Interviewer: The target is the probable chemoreceptor glutamine deamidase CheD from a Planctomycetota bacterium.

Target sequence: MAGLDFAKEGQLLETLLGSCVGIVLWDRARKHGALAHIMLSDSAGRSGSVGKYADTAIPAMIQQLRSWGSLPSDLVSKIAGGATMFGSRTANDVGEKNIQAVRAHLKRFGVRIVAEHIGGTQGRVIRFNPADGSVQVTIARNVVAVL

Starting minibinder sequence: PTHAEEFLAGFRRYMREYSPAEVLFHLFEAFLVDTQLYFPDVPEDDPNGLLARIRALPEPQQRALTALVAGMIEARLRALDEEEAAEAEGEDGQ

Designer: All structures and binding outcomes discussed here are computed, not measured.

Interviewer: What happens when the binder's Phe11 goes to Pro and Arg13 to Asn?

Designer: Predicted binding is much weaker than for the starting design, our reference. Both residues sit in the first helix, where Phe11 grazes the target's Phe86 and Arg13 its Thr121. The variant has no reliable placement on the target. Proline may disrupt the helix, but the two changes cannot be separated.

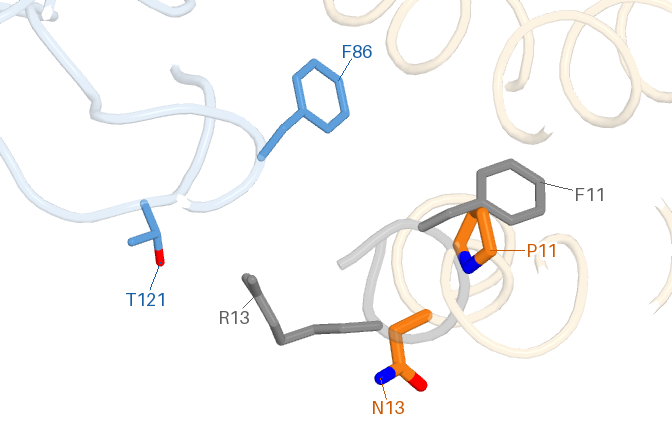
Phe11 to Pro and Arg13 to Asn near target Phe86 and Thr121, with old side chains gray, new ones orange and target residues blue. Dashes in these pictures mark polar contacts in a single prediction; only those that persist from model to model count as bonds in the text.

Interviewer: What about Glu29 to Leu?

Designer: That is predicted to impair binding severely. Glu29, in the second helix, hydrogen-bonds to the backbone of target Gly18 and rests against Cys20. With leucine, no convincing binding arrangement emerges. Its side chain cannot accept a hydrogen bond, which probably matters beside this loop's backbone.

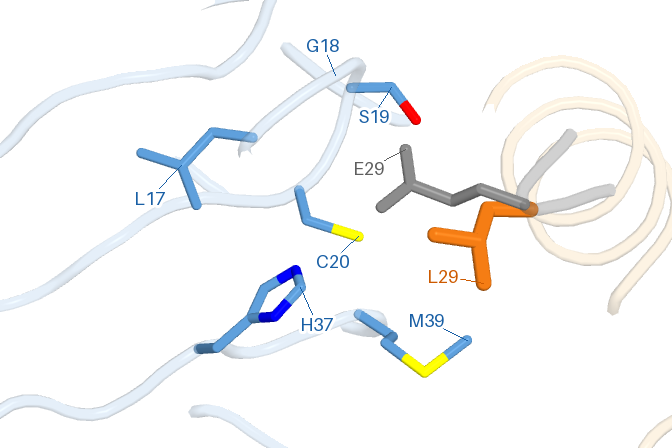
Glu29 to Leu, with target Gly18, Ser19, Cys20 and His37.

Interviewer: And Glu29 to Trp?

Designer: Predicted affinity is far lower here too, and the binder's position is again uncertain. Tryptophan offers more surface for packing but lacks glutamate's carboxylate. The shared loss of that group seems a likelier explanation than size alone.

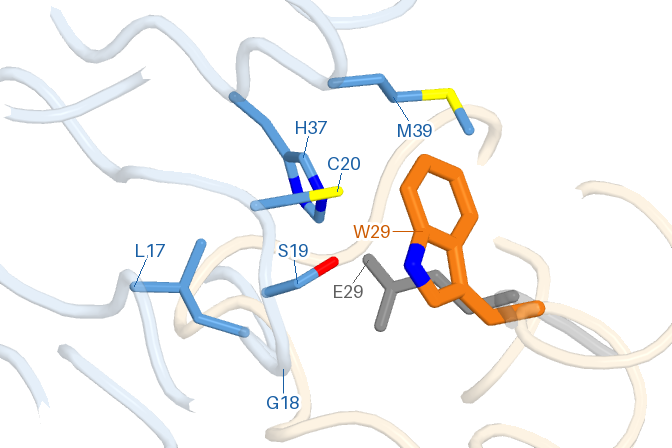
Glu29 to Trp, laid onto the earlier design's pose, with target Gly18, Ser19, Cys20 and His37.

Interviewer: How does Asn48 to Leu fare?

Designer: The modelled interaction gets weaker. Asn48, in the third helix, lies against Thr15 on a target strand and hydrogen-bonds to it. Leucine is similar in size but has no amide, so the lost bond is a plausible cause, though the variant's placement is too doubtful to confirm it. The starting design remains the reference.

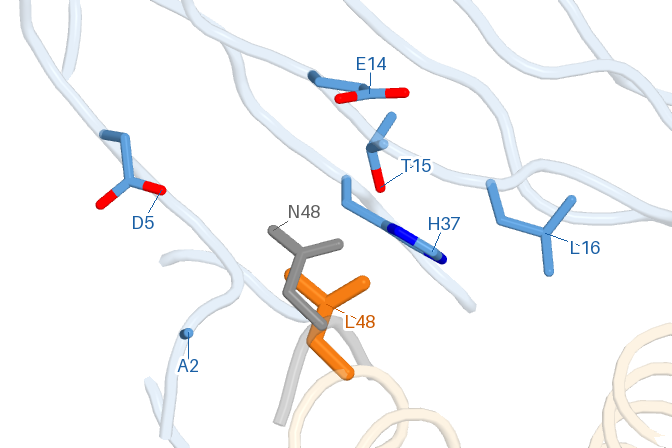
Asn48 to Leu, with target Glu14, Thr15 and Leu16.

Interviewer: What does Leu32 to Asp do?

Designer: It is predicted to boost binding greatly. Leu32, in the loop after the second helix, only brushes target Met39. Aspartate packs against Met39 and forms a salt bridge with Lys52, which suggests that this spot suits a negative charge better than a hydrocarbon.

The binder also shifts. Its Phe25 gains contact with target Met1 and His37, and its Glu29 with Met1, while contacts with target Arg46, Val94 and Ala140 disappear. The benefit may therefore come partly from the new seating. This variant becomes the reference.

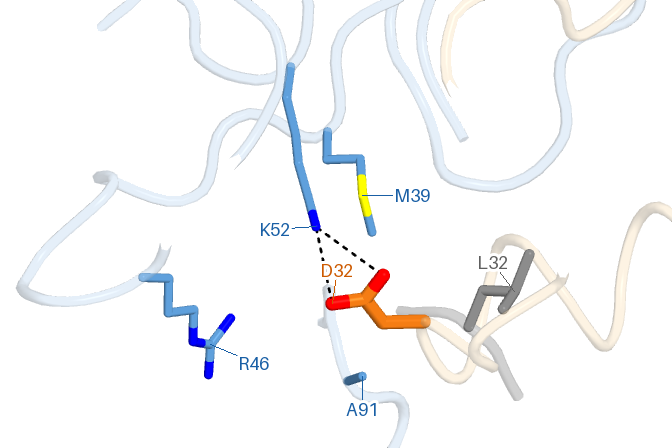
Leu32 to Asp, with target Met39, Arg46 and Lys52.

Interviewer: What follows from Glu44 to Gln?

Designer: Predicted binding is about the same. In the reference, this loop residue bonds backbone to backbone with target Ala2. Glutamine keeps that bond and adds one to Met1. Main-chain bonds need no particular side chain, which may explain why the charge is dispensable. Glu44 stays.

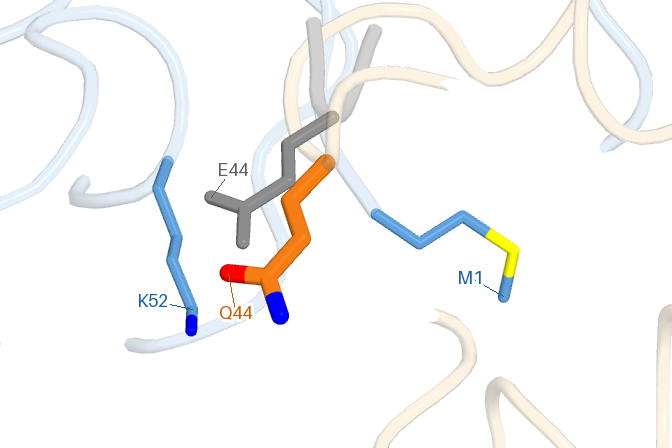
Glu44 to Gln, with target Met1 and Lys52.

Interviewer: Suppose Tyr14 goes to Lys and Arg63 to Ile.

Designer: Predicted affinity is higher. Tyr14, in the first helix, packs against target Met85 and Phe86 and hydrogen-bonds to the Thr121 backbone. Lysine preserves all of this and adds a bond to Gln122, as its long carbon stem can pack while its amino tip donates hydrogen bonds.

Position 63, in the fourth helix, has no lasting target contact with either residue. Lys14 is thus the likelier contributor, but it is not isolated. Both changes enter the reference.

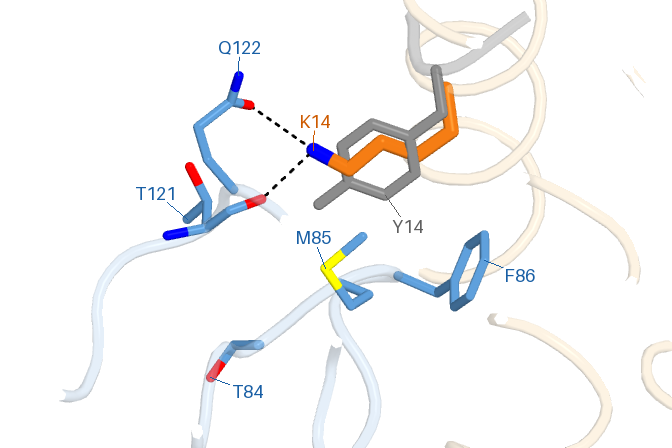
Tyr14 to Lys, with target Met85, Phe86, Thr121 and Gln122.

Interviewer: What is the effect of His26 to Phe?

Designer: The change is predicted to improve binding. His26, in the second helix, sits against target Leu16, Met85 and Phe86. Phenylalanine keeps these neighbours and also reaches Gly18 and Gly123, while the binder's Lys14 gains a bond to the Met85 backbone. A larger, nonpolar ring probably fills this hydrophobic patch better than histidine's polar one. Phe26 is carried forward.

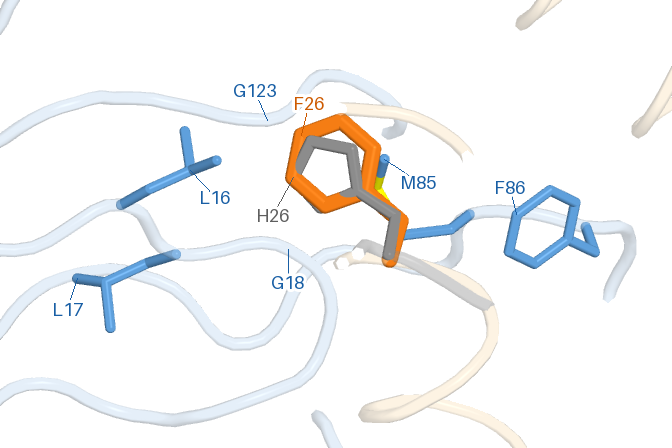
His26 to Phe, with target Leu16, Gly18, Met85, Phe86 and Gly123.

Interviewer: How about His3 to Lys together with Lys14 to Pro?

Designer: The pair is predicted to diminish binding. His3, early in the first helix, hydrogen-bonds to the backbone of target Arg89, whereas lysine there only skims Arg89 and Thr90. Pro14 still packs against Phe86 but loses the contact with Met85 and the bonds to the Met85 and Thr121 backbones. Proline may also bend the helix. Either change could be responsible, and neither is kept.

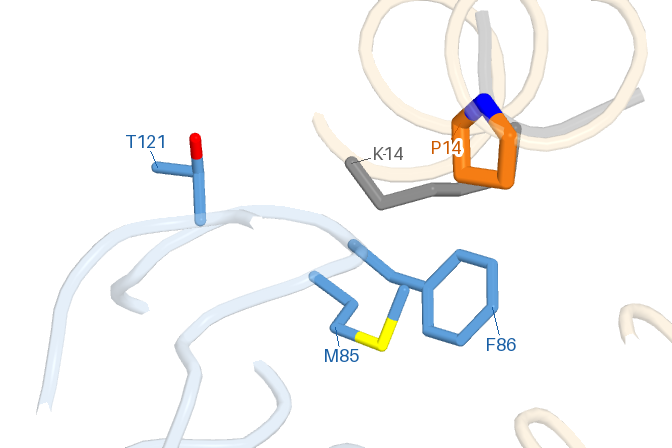
Lys14 to Pro, with target Met85, Phe86 and Thr121.

Interviewer: And Glu6 to Asp?

Designer: Predicted affinity hardly moves. Both acids, at this position in the first helix, lie against target Gly87 and Arg89 and hydrogen-bond to the backbones of Ser88 and Arg89. The shorter side chain apparently reaches well enough. The reference keeps Glu6.

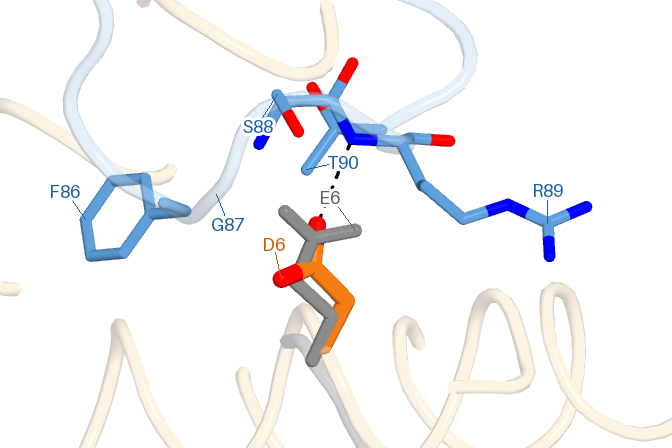
Glu6 to Asp, with target Gly87, Ser88 and Arg89.

Interviewer: What comes of Phe7 to Thr with Glu29 to Val?

Designer: The modelled interaction gets much weaker. Phe7, in the first helix, packs against target Phe86, which the small threonine scarcely reaches. In the current reference, Glu29 hydrogen-bonds to target His37 and the backbones of Gly18 and Ser19. Valine touches Cys20 and Met39 but makes none of those bonds.

A new salt bridge from binder Asp45 to target Lys52 does not appear to compensate. The result fits the earlier Glu29 variants, although Thr7 may share the blame.

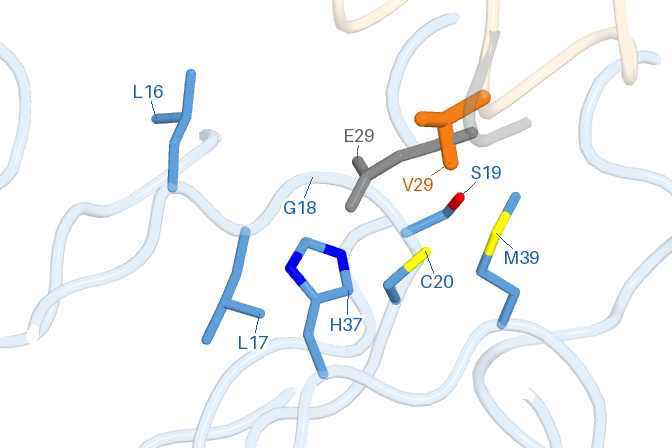
Glu29 to Val, with target Gly18, Ser19, Cys20, His37 and Met39.

Interviewer: What if Phe11 goes to Met and Glu29 to Met?

Designer: Predicted binding is weaker. Met11 packs against target Phe86, which Phe11 only grazes. Met29 lies against Cys20 and Met39 but gives up glutamate's hydrogen bonds, and the binder's Glu6 loses contact with target Gly87 and Ser88. The drop is smaller than with the other Glu29 replacements, perhaps through methionine's flexibility or help from Met11. The reference stands.

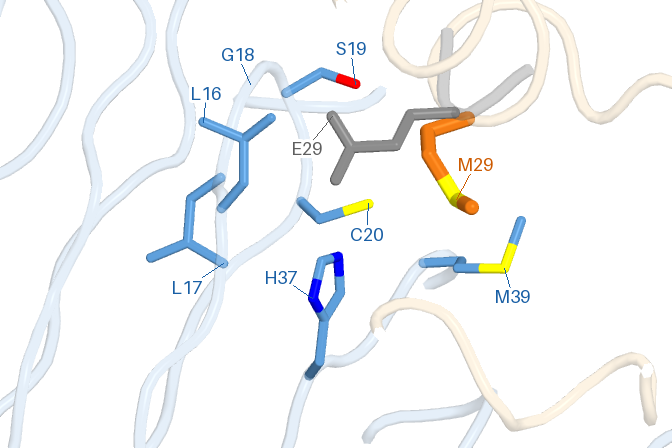
Glu29 to Met, with target Gly18, Ser19, Cys20, His37 and Met39.

Interviewer: Take Leu27 to Ser with Leu77 to His.

Designer: The modelled interaction is essentially unchanged. Leu27, in the second helix, rests on target Phe86, and serine nearly loses that contact. In the fourth helix, His77 meets target Thr90, where leucine has no consistent partner. The effects may cancel, or both may be small. Neither change is adopted.

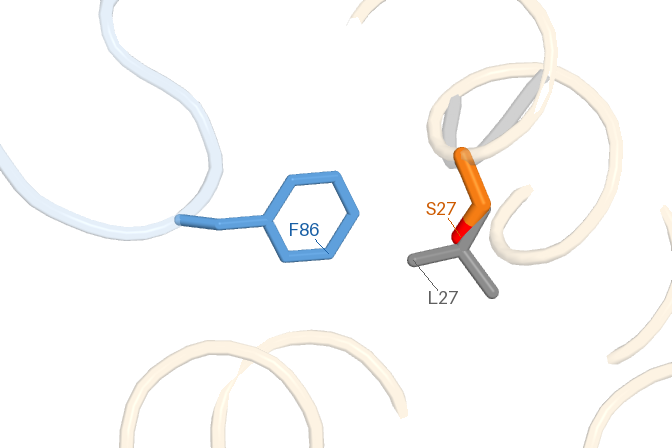
Leu27 to Ser, with target Phe86.

Interviewer: What does Glu22 to Ala bring?

Designer: It makes no clear difference to predicted binding. Glu22, in the second helix, leans on target Leu16, while alanine makes no stable target contact. A charged side chain against a leucine probably contributes little. The reference retains Glu22.

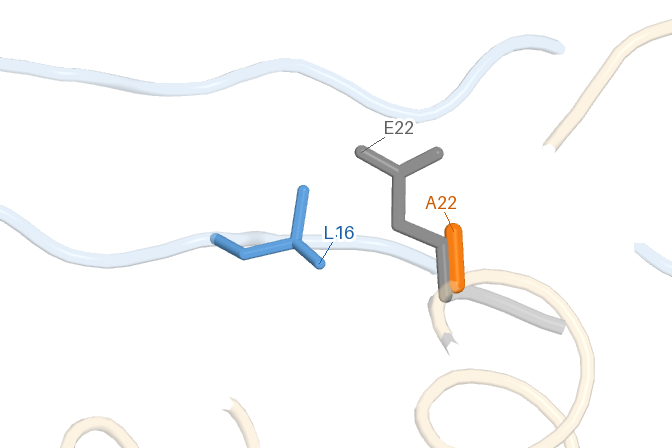
Glu22 to Ala, with target Leu16.

Interviewer: And Gly10 to Trp with Leu51 to Val?

Designer: Predicted affinity is lower. Gly10, in the first helix, barely meets target Met85 and Phe86. Tryptophan packs against both and bonds to the Met85 backbone. In the third helix, Val51 touches target Leu16, as leucine does.

The binder shifts, however, gaining contacts with target Ala140 and Arg141 while its Pro1 and Glu6 lose bonds to the target's Ser88–Arg89 stretch. The bulky ring may push the helix aside, but the smaller valine could also contribute. Both changes are dropped.

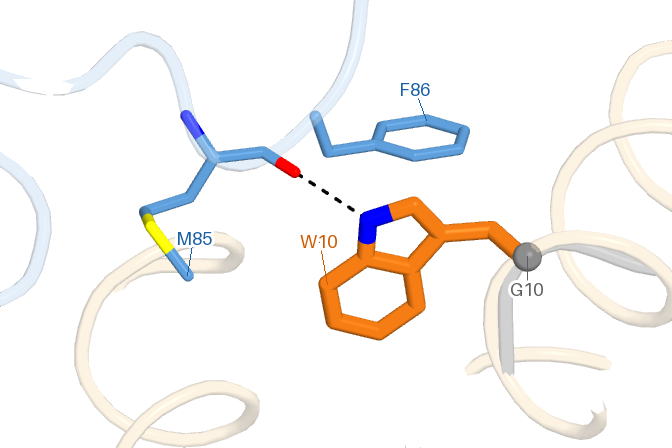
Gly10 to Trp, with the old binder laid onto the new pose, beside target Met85 and Phe86.

Interviewer: Which design comes out best overall?

Designer: The one carrying Tyr14 to Lys, His26 to Phe, Leu32 to Asp and Arg63 to Ile. Its predicted binding is far stronger than the starting design's, and its interface is modelled with confidence.

Final sequence: PTHAEEFLAGFRRKMREYSPAEVLFFLFEAFDVDTQLYFPDVPEDDPNGLLARIRALPEPQQIALTALVAGMIEARLRALDEEEAAEAEGEDGQ

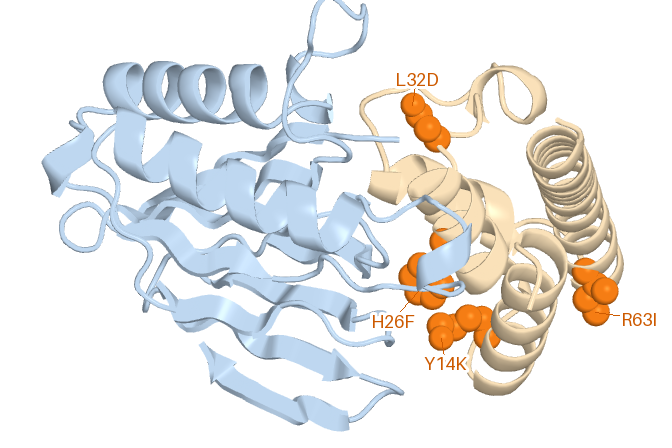
The whole final complex, with the target pale blue, the binder pale orange and side chains that differ from the start as orange spheres.

Interviewer: So what does this target want from a binder?

Designer: The predictions favor acids at two binder positions: Glu29, bonding to the target's Gly18–Ser19 backbone and His37, and Asp32, pairing with its Lys52. They also favor nonpolar cover for target Leu16, Met85 and Phe86, notably from Phe26, with the binder's Phe7, Phe25 and Leu51 alongside.

Binder position 14 appears to suit a long side chain that both packs and donates hydrogen bonds, and position 48 a polar one such as asparagine. Position 6 accepts either acid, and positions 22 and 44 tolerate the changes tried.

The predictions argue against hydrophobic replacements for Glu29 or Asn48. Less certainly, since these changes come in pairs, they discourage proline within the first helix, a small residue at position 7 and a bulky one at position 10.